User: What surface does this minibinder cover on the Bro-N domain-containing protein from Pseudomonas?

Target sequence: MSTPHLLHFAGRPLRVYQFFDGQLWFDCRDVARLLDYPDPLEAVRRHCKRDGVHQGLGERPTLLIDLPNTLRLLIGSTSERAGPFEDWLRRDCLKLFLGRLMPPSEGQLLLDGQPLSRLCWRDQYWVKLADVAEAIGPRLRLNRGY

Starting binder: DKKYLQEVEISGLNFLISPDWKLVWVLVDKKVIDSGDDKLIKKYLLEILKEVVKALEKYVKNPYVSEENKKYAREVIKIVKKAIKEYYAQ

Predicted starting complex, target first:
């Protein structure tokens, strides 16, 4: 399972990110392209609300917009794809993620007596990097001060 | 907080990272973690730490990455490098 989830609508790419709380976030450039906005950042500026916009942390950063802001771009668009895209979002896109709203399960494993925090989320395991560092190089561990 | 953890791929590694990088989680192989073999798990996690350093060293040199995120990534590199160094000093 890769991140972002690369979906296609009418042969056009749409990158969808599922945040840890299960909410879906959309690449503003992909949405703008689908809806014939020539300048994605100007479109977000004009139509979106700040609390539904996040800066992406990746190597090619973008703005991520939530579902309400994606719908605001739909409403503001004159593209012929706006109606079909809204239908696809409501009928198909959101359904792909309904079974993925399972909360993460937290746990620990002991590695030579050292606890490591572990998450199980979407049938994948994630480990806390700070705990791995402490388990591998114990002389560096500062148990206090954070 | 956990609800704002962003899933991000950096140089082929998958992370969950908070906006201030105080929480950094890395995707690991479930079969290795569940093996019950502490020697195998430790060796595997050491290799993960080495790959994290490589990935984040490229990330901090990327001109498209903000200086704020580069600063946070450098702090993570520092912690991870020290852990690797201490491992080999044993």
């Amino acid at each position: 399972m890769s991140t972002p989830h690369l979906l296609h609508f009418a042969g056009r790419p749409l990158r969808v990110y599922q945040f840890f709380d299960g909410q879906l976030w959309f690449d503003c450039r992909d949405v703008a392209r689908l809806l014939d906005y020539p300048d994605p950042l100007e479109a977000v500026r004009r139509h979106c609300k700040r609390d539904g916009v996040h800066q992406g942390l990746g190597e090619r950063p973008t703005l991520l917009i939530d579902l309400p802001n994606t719908l605001r771009l739909l409403i503001g668009s004159t593209s012929e794809r706006a109606g079909p895209f809204e239908d696809w979002l409501r009928r198909d896109c959101l359904k792909l993620f309904l079974g993925r709203l399972m909360p993460p399960s937290e746990g620990q494993l002991l590695l030579d007596g050292q606890p490591l925090s572990r998450l199980c989320w979407r049938d994948q395991y994630w480990v806390k990097l700070a705990d791995v560092a402490e388990a591998i190089g114990p002389r560096l561990r500062l148990n206090r001060g954070y | 907080d956990k609800k704002y953890l962003q899933e991000v791929e950096i140089s082929g590694l998958n992370f969950l990272i908070s906006p201030d990088w105080k929480l950094v989680w890395v995707l690991v192989d479930k079969k290795v973690i569940d093996s019950g073999d502490d020697k195998l798990i430790k060796k595997y996690l050491l290799e993960i730490l080495k790959e994290v350093v490589k990935a984040l060293e490229k990330y901090v040199k990327n001109p498209y990455v903000s200086e704020e995120n580069k600063k946070y990534a450098r702090e993570v590199i520092k912690i991870v490098k020290k852990a690797i160094k201490e491992y080999y000093a044993q």

Reply: It covers a strand edge and the patches on either side. The binder's third strand and following loop pair with the target's backbone from Y125 to L129. Its helices cover a hydrophobic patch around target L111, V132 and I136, while its N-terminal region lies against target F19, F20 and L57. All structures and binding outcomes here are computed, not measured.

User: With that design as the baseline, what do the swaps W25->Y and D34->N do?

Reply: Predicted binding is unchanged. In the third strand, tyrosine keeps tryptophan's contacts with target L119 and W126 through K128 but no longer reaches S117 or R118. In the first helix, asparagine still hydrogen-bonds to target Y125, suggesting that this contact needs no charge.

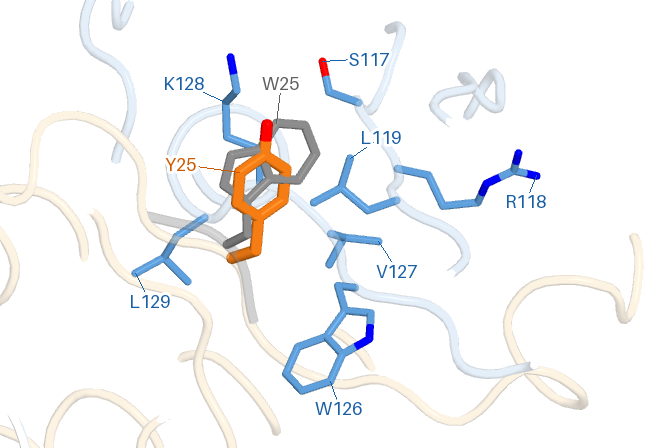
W25->Y beside target L119 and W126, with the old side chain gray, the new one orange and target residues blue. Throughout, dashed lines are the polar contacts of just the one model drawn; the discussion ignores those that don't recur across predictions.

User: What about L27->Q, D34->E, L49->A and E86->Q?

Reply: The set is predicted to be harmless. Binder positions 27, 34 and 86 keep their partners. Alanine in the second helix largely withdraws from target V132 and I136, though new contacts, including binder L45 with target L116, may compensate.

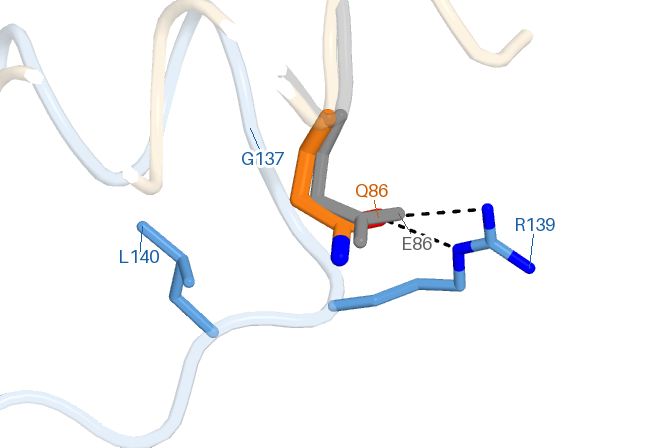
E86->Q beside target G137, R139 and L140.

User: And K2->H, V28->A, D38->N and A89->I?

Reply: These leave predicted binding where it is. Histidine trades a salt bridge with target E106 for a hydrogen bond, and asparagine replaces a like-charge encounter with target D112 with a bond to that side chain. Binder A28 loses packing against target Y125 but preserves their backbone pairing, while binder position 89 stays off the interface.

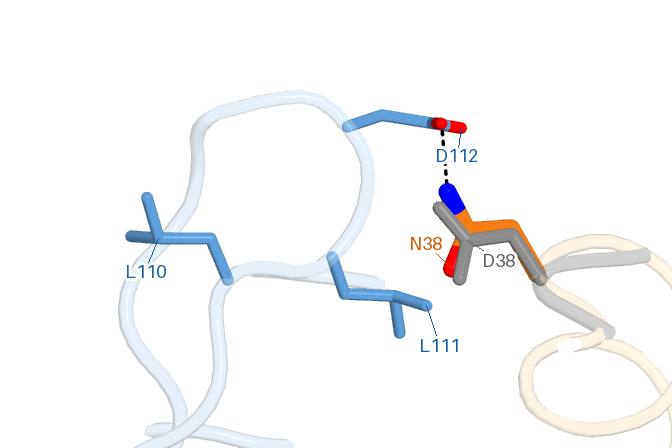
D38->N beside target L110, L111 and D112.

User: How does a variant with E9->Y and L27->M fare?

Reply: It is predicted to bind about as well as the baseline. Binder position 9 only grazes the target with either residue. Methionine rests against target Q124 and W126, as leucine and glutamine do, so that site seems tolerant.

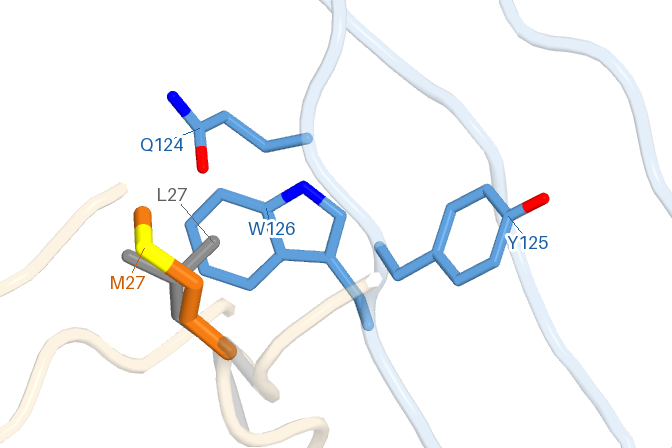
L27->M beside target Q124, Y125 and W126.

User: What happens with K2->Y and I33->K?

Reply: Predicted binding holds steady. Tyrosine gives up the salt bridge to target E106 for a hydrogen bond and spreads onto target P104 and L119. In the first helix, K33 leaves target L109 and bonds through its backbone to target R118, while binder D34 loses its hold on target Y125. The gains and losses may cancel.

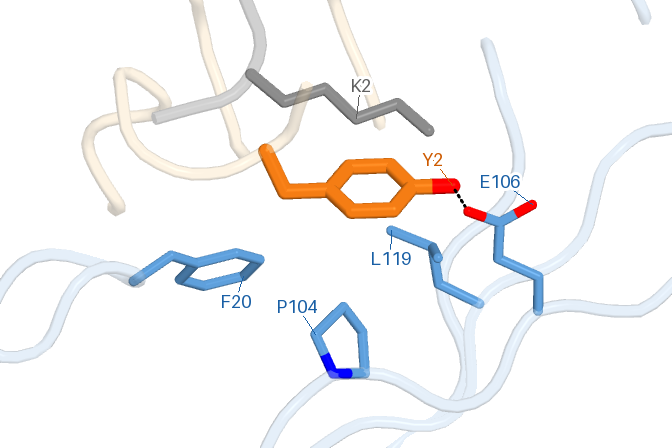
K2->Y beside target F20, P104, E106 and L119.

User: And V26->I with K30->M?

Reply: The pair is predicted to be harmless. Binder position 26 bonds to target V127 through its backbone, which isoleucine, another strand-favoring residue, does equally well. Methionine lies against target Y125, much as lysine's hydrocarbon stem does.

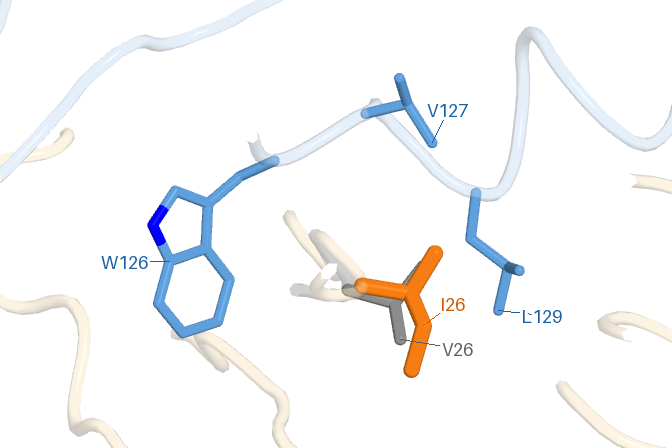
V26->I beside target W126, V127 and L129.

User: What about K42->F, L46->V, Y64->N and Y87->L?

Reply: Predicted binding is essentially the same. Phenylalanine still touches target L111 and I136 but cannot form lysine's salt bridge with D112, and binder D38 and I41 lose contact with target L111. Valine closes in on target I136 as binder L87 recedes from it, and asparagine meets target P61. The salt bridge appears dispensable in this combination.

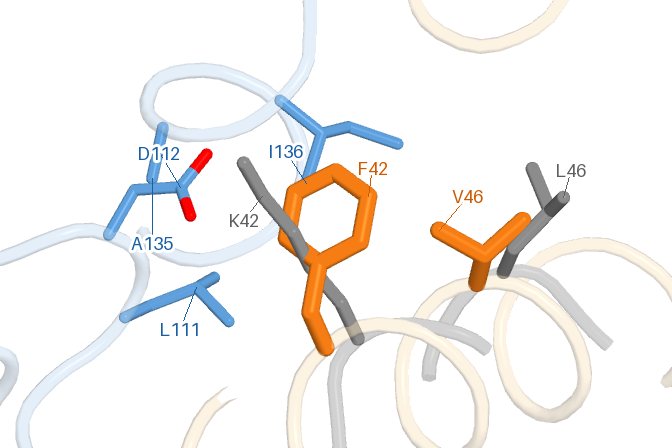
K42->F and L46->V beside target L111, D112 and I136.

User: How about S11->P, L46->I, L49->Y and Y64->L?

Reply: There is no real change in predicted binding. Tyrosine hydrogen-bonds to the target backbone at L129 and A133, and isoleucine reaches target I136. Proline, lacking both a backbone NH and a hydroxyl, forfeits serine's bonds to target E59, which may offset those gains. Binder position 64 remains peripheral.

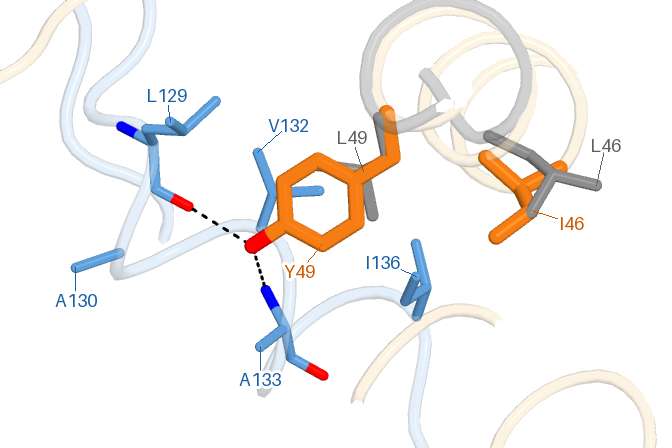
L49->Y and L46->I beside target L129, V132, A133 and I136.

User: What if W25->Y comes with K42->R?

Reply: That combination is predicted to be harmless. Tyrosine again falls short of target S117 and R118. Arginine retains the salt bridge with target D112 and adds a hydrogen bond to the backbone of target A135, but loses contact with I136. None of the swaps so far is carried forward.

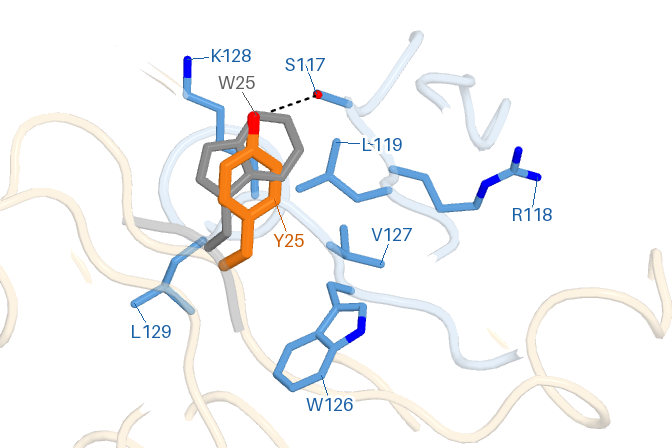
W25->Y beside target S117, R118, L119 and W126.

User: And K3->R with L5->Y?

Reply: Predicted binding stays level. In the N-terminal loop, arginine loses lysine's contact with target D21, while tyrosine takes over leucine's place against target F20. The larger ring finds no additional partner.

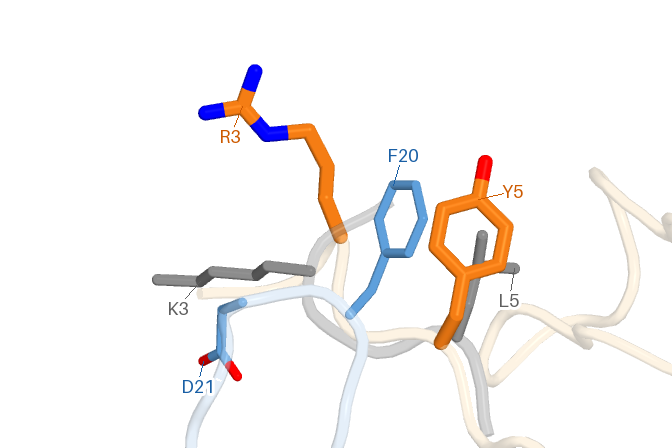
L5->Y and K3->R beside target F20 and D21.

User: What do E7->S and N14->T do?

Reply: They leave predicted binding unchanged. In the first strand, serine drops glutamate's contacts with target T3 and W126 and its salt bridge with R122, bonding to target S2 instead. Threonine stays against target W126. The glutamate's interactions therefore seem replaceable.

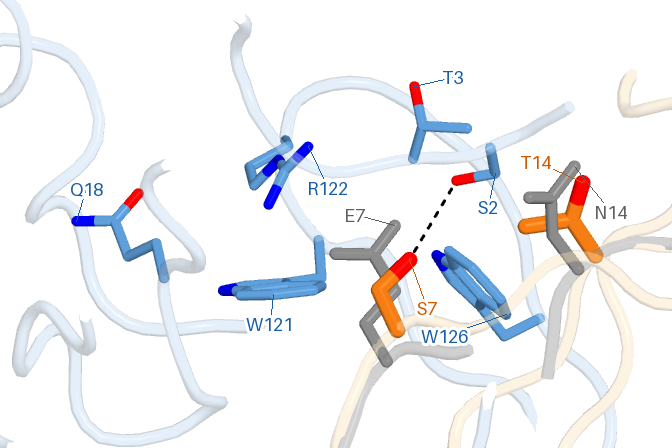
E7->S and N14->T beside target S2, T3, R122 and W126.

User: What about K2->I, Y4->G, Q6->E and N14->T?

Reply: Together they are predicted to be harmless. Isoleucine exchanges the salt bridge to target E106 for contact with P104, glycine gives up target H54, and threonine only brushes target W126. Glutamate may cushion these losses, since it stays against target F19, G56 and L57 and bonds to H54 in place of the Q55 backbone.

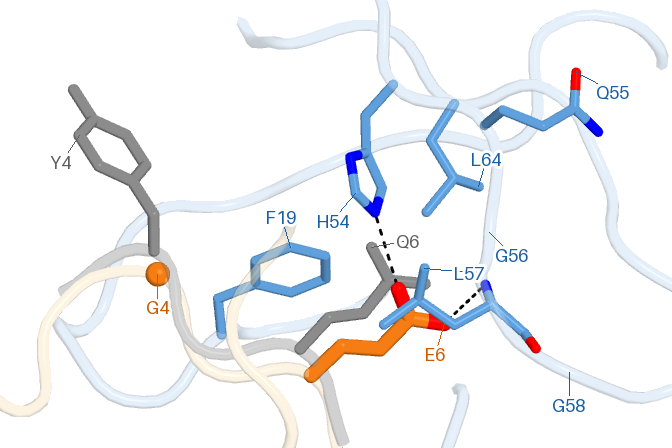
Q6->E and Y4->G beside target F19, H54 and L57.

User: And L16->W with K42->R?

Reply: Predicted binding is improved, and this variant becomes the baseline. Leucine in the second strand already touches target F20, W121 and W126. Tryptophan keeps these and extends to target F19 and P104, its broad ring plausibly filling this aromatic patch more fully. Arginine preserves lysine's contacts, this time including target I136, and adds the bond to the A135 backbone.

K42->R brings no predicted gain alongside W25->Y, which hints that the new tryptophan matters more, but neither swap is tested alone.

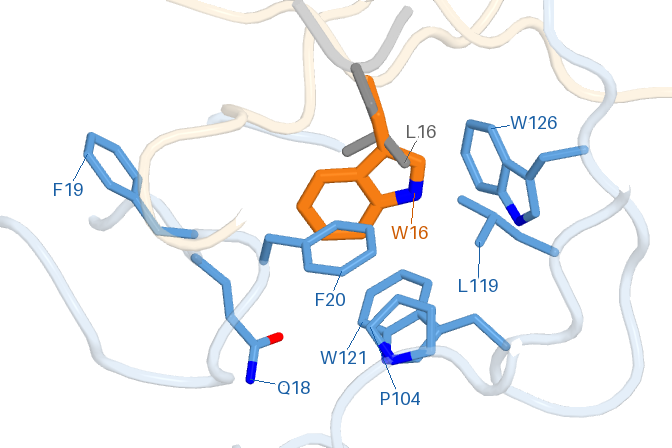
L16->W beside target F19, F20, P104, W121 and W126.

User: How do I10->V, S18->E, V28->W and I41->V fare on that baseline?

Reply: Predicted binding is sharply reduced, so they are dropped. Tryptophan maintains the backbone pairing with target Y125 and adds contacts with R118 and W126, yet binder D34 loses both its hydrogen bond and its packing with target Y125. The new valines keep their partners, target E59 and L111, and glutamate only skims target L57.

The bulky ring may crowd the first helix. However, the variant containing I33->K loses the same D34 contacts with no predicted penalty, so the contacts do not fully explain this result, and no single swap can be blamed.

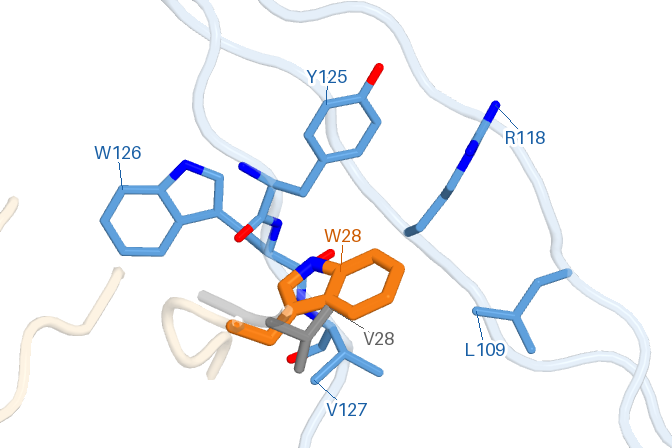
V28->W beside target R118, Y125, W126 and V127.

User: What about A83->V and Y87->V?

Reply: The pair is predicted to be harmless but offers no gain, so the baseline stands. These third-helix positions still touch target A133 and I136, respectively, suggesting that modest hydrophobic side chains suffice there.

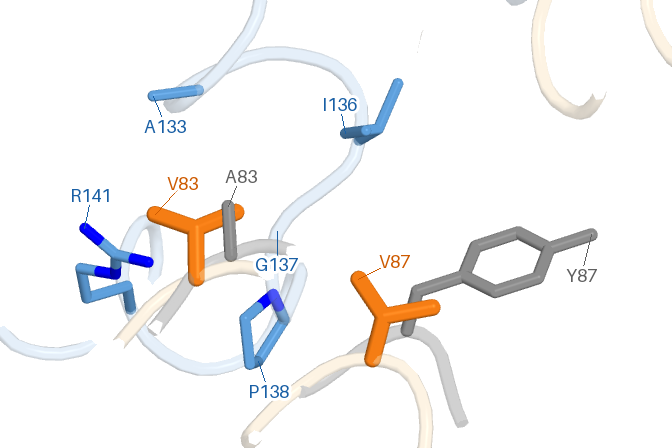
A83->V and Y87->V beside target A133 and I136.

User: And K3->Q, E7->P, V24->A and D34->E?

Reply: This set is predicted to be helpful, and all four swaps join the baseline. The clearest change is at binder position 7, where proline gives up a hydrogen bond to target T3 and contact with W121, but nestles against target T3, Y17, Q18 and F19. Its compact, rigid ring may suit that partly aromatic surface better than glutamate or serine.

The others preserve their contacts: glutamine with target D21, alanine with L129, and glutamate with Y125. Elsewhere, binder Q6 gains target L64 and binder Y59 gains target E59. Proline is a plausible contributor, but the credit belongs to the group.

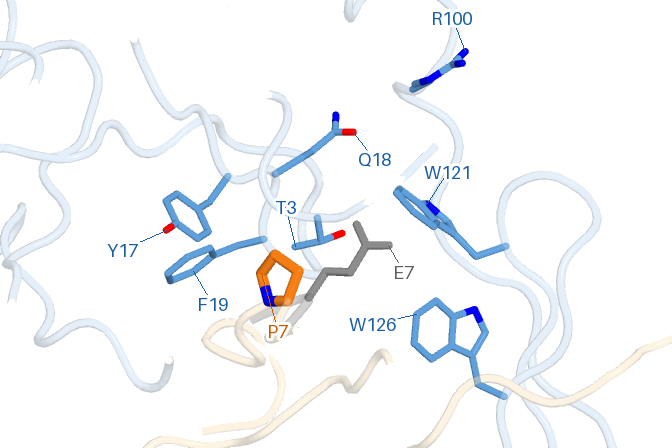
E7->P beside target T3, Y17, Q18 and F19.

User: What happens with F15->L and W25->F?

Reply: They are predicted to be very harmful and are not kept. The binder shifts on the target, with binder Y4 leaving target H54 and binder Q6 losing its bonds to the target backbone at Q55 and L57. Phenylalanine at binder position 25 misses target S117 and R118, but so does tyrosine without a predicted cost, so that loss alone is a poor explanation.

The site may prefer a ring with a polar group, which tryptophan and tyrosine share. Alternatively, binder F15, which hardly meets the target, may support the binder's own fold. This variant cannot separate those possibilities.

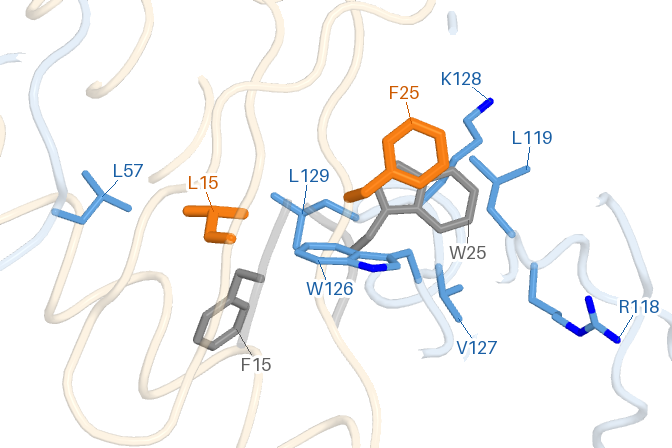
W25->F and F15->L beside target R118, L119, W126 and L129.

User: Which design comes out best overall?

Reply: The predictions favor the one carrying L16->W and K42->R together with K3->Q, E7->P, V24->A and D34->E. Its predicted binding is improved over the start, and its interface is modelled with confidence.

Final binder: DKQYLQPVEISGLNFWISPDWKLAWVLVDKKVIESGDDKLIRKYLLEILKEVVKALEKYVKNPYVSEENKKYAREVIKIVKKAIKEYYAQ

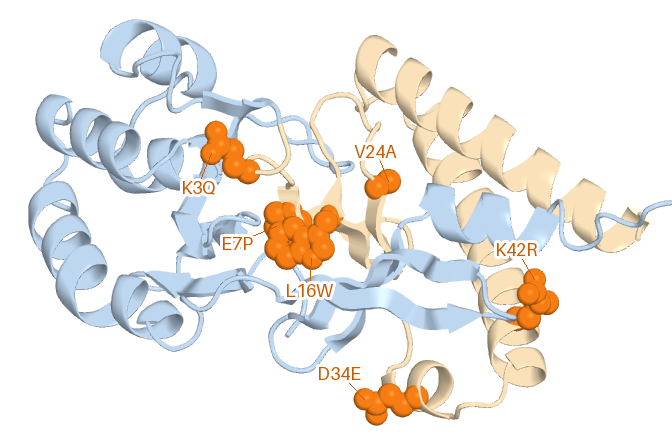
The final complex, with the target pale blue, the binder pale orange and side chains that differ from the start as orange spheres.

User: So what does this target want from a binder?

Reply: The predictions favor a strand whose backbone, at binder positions 24, 26 and 28, pairs with target L129, V127 and Y125. Small or branched aliphatic side chains suit those positions. Beside them, tryptophan at 25, with tyrosine tolerated, covers target L119 and W126. Binder W16 and P7, each introduced with other swaps, extend ring contacts around target F19, while glutamine or glutamate at 6 bonds to the backbone of target L57.

On the helical side, the favored design places hydrophobic residues at binder positions 41, 45 and 49 over target L111, V132 and I136. It also has a hydrogen-bond acceptor at 34 for target Y125, and arginine at 42 reaching target D112 and A135. Binder positions 2, 3 and 27 accept varied chemistry, and individual salt bridges appear expendable.

The changes to avoid are the combination that puts tryptophan at 28 alongside I10->V, S18->E and I41->V, and the pairing of F15->L with W25->F. Extra contacts alone do not ensure better predicted binding, so added bulk is most promising where it leaves the binder's existing fit intact.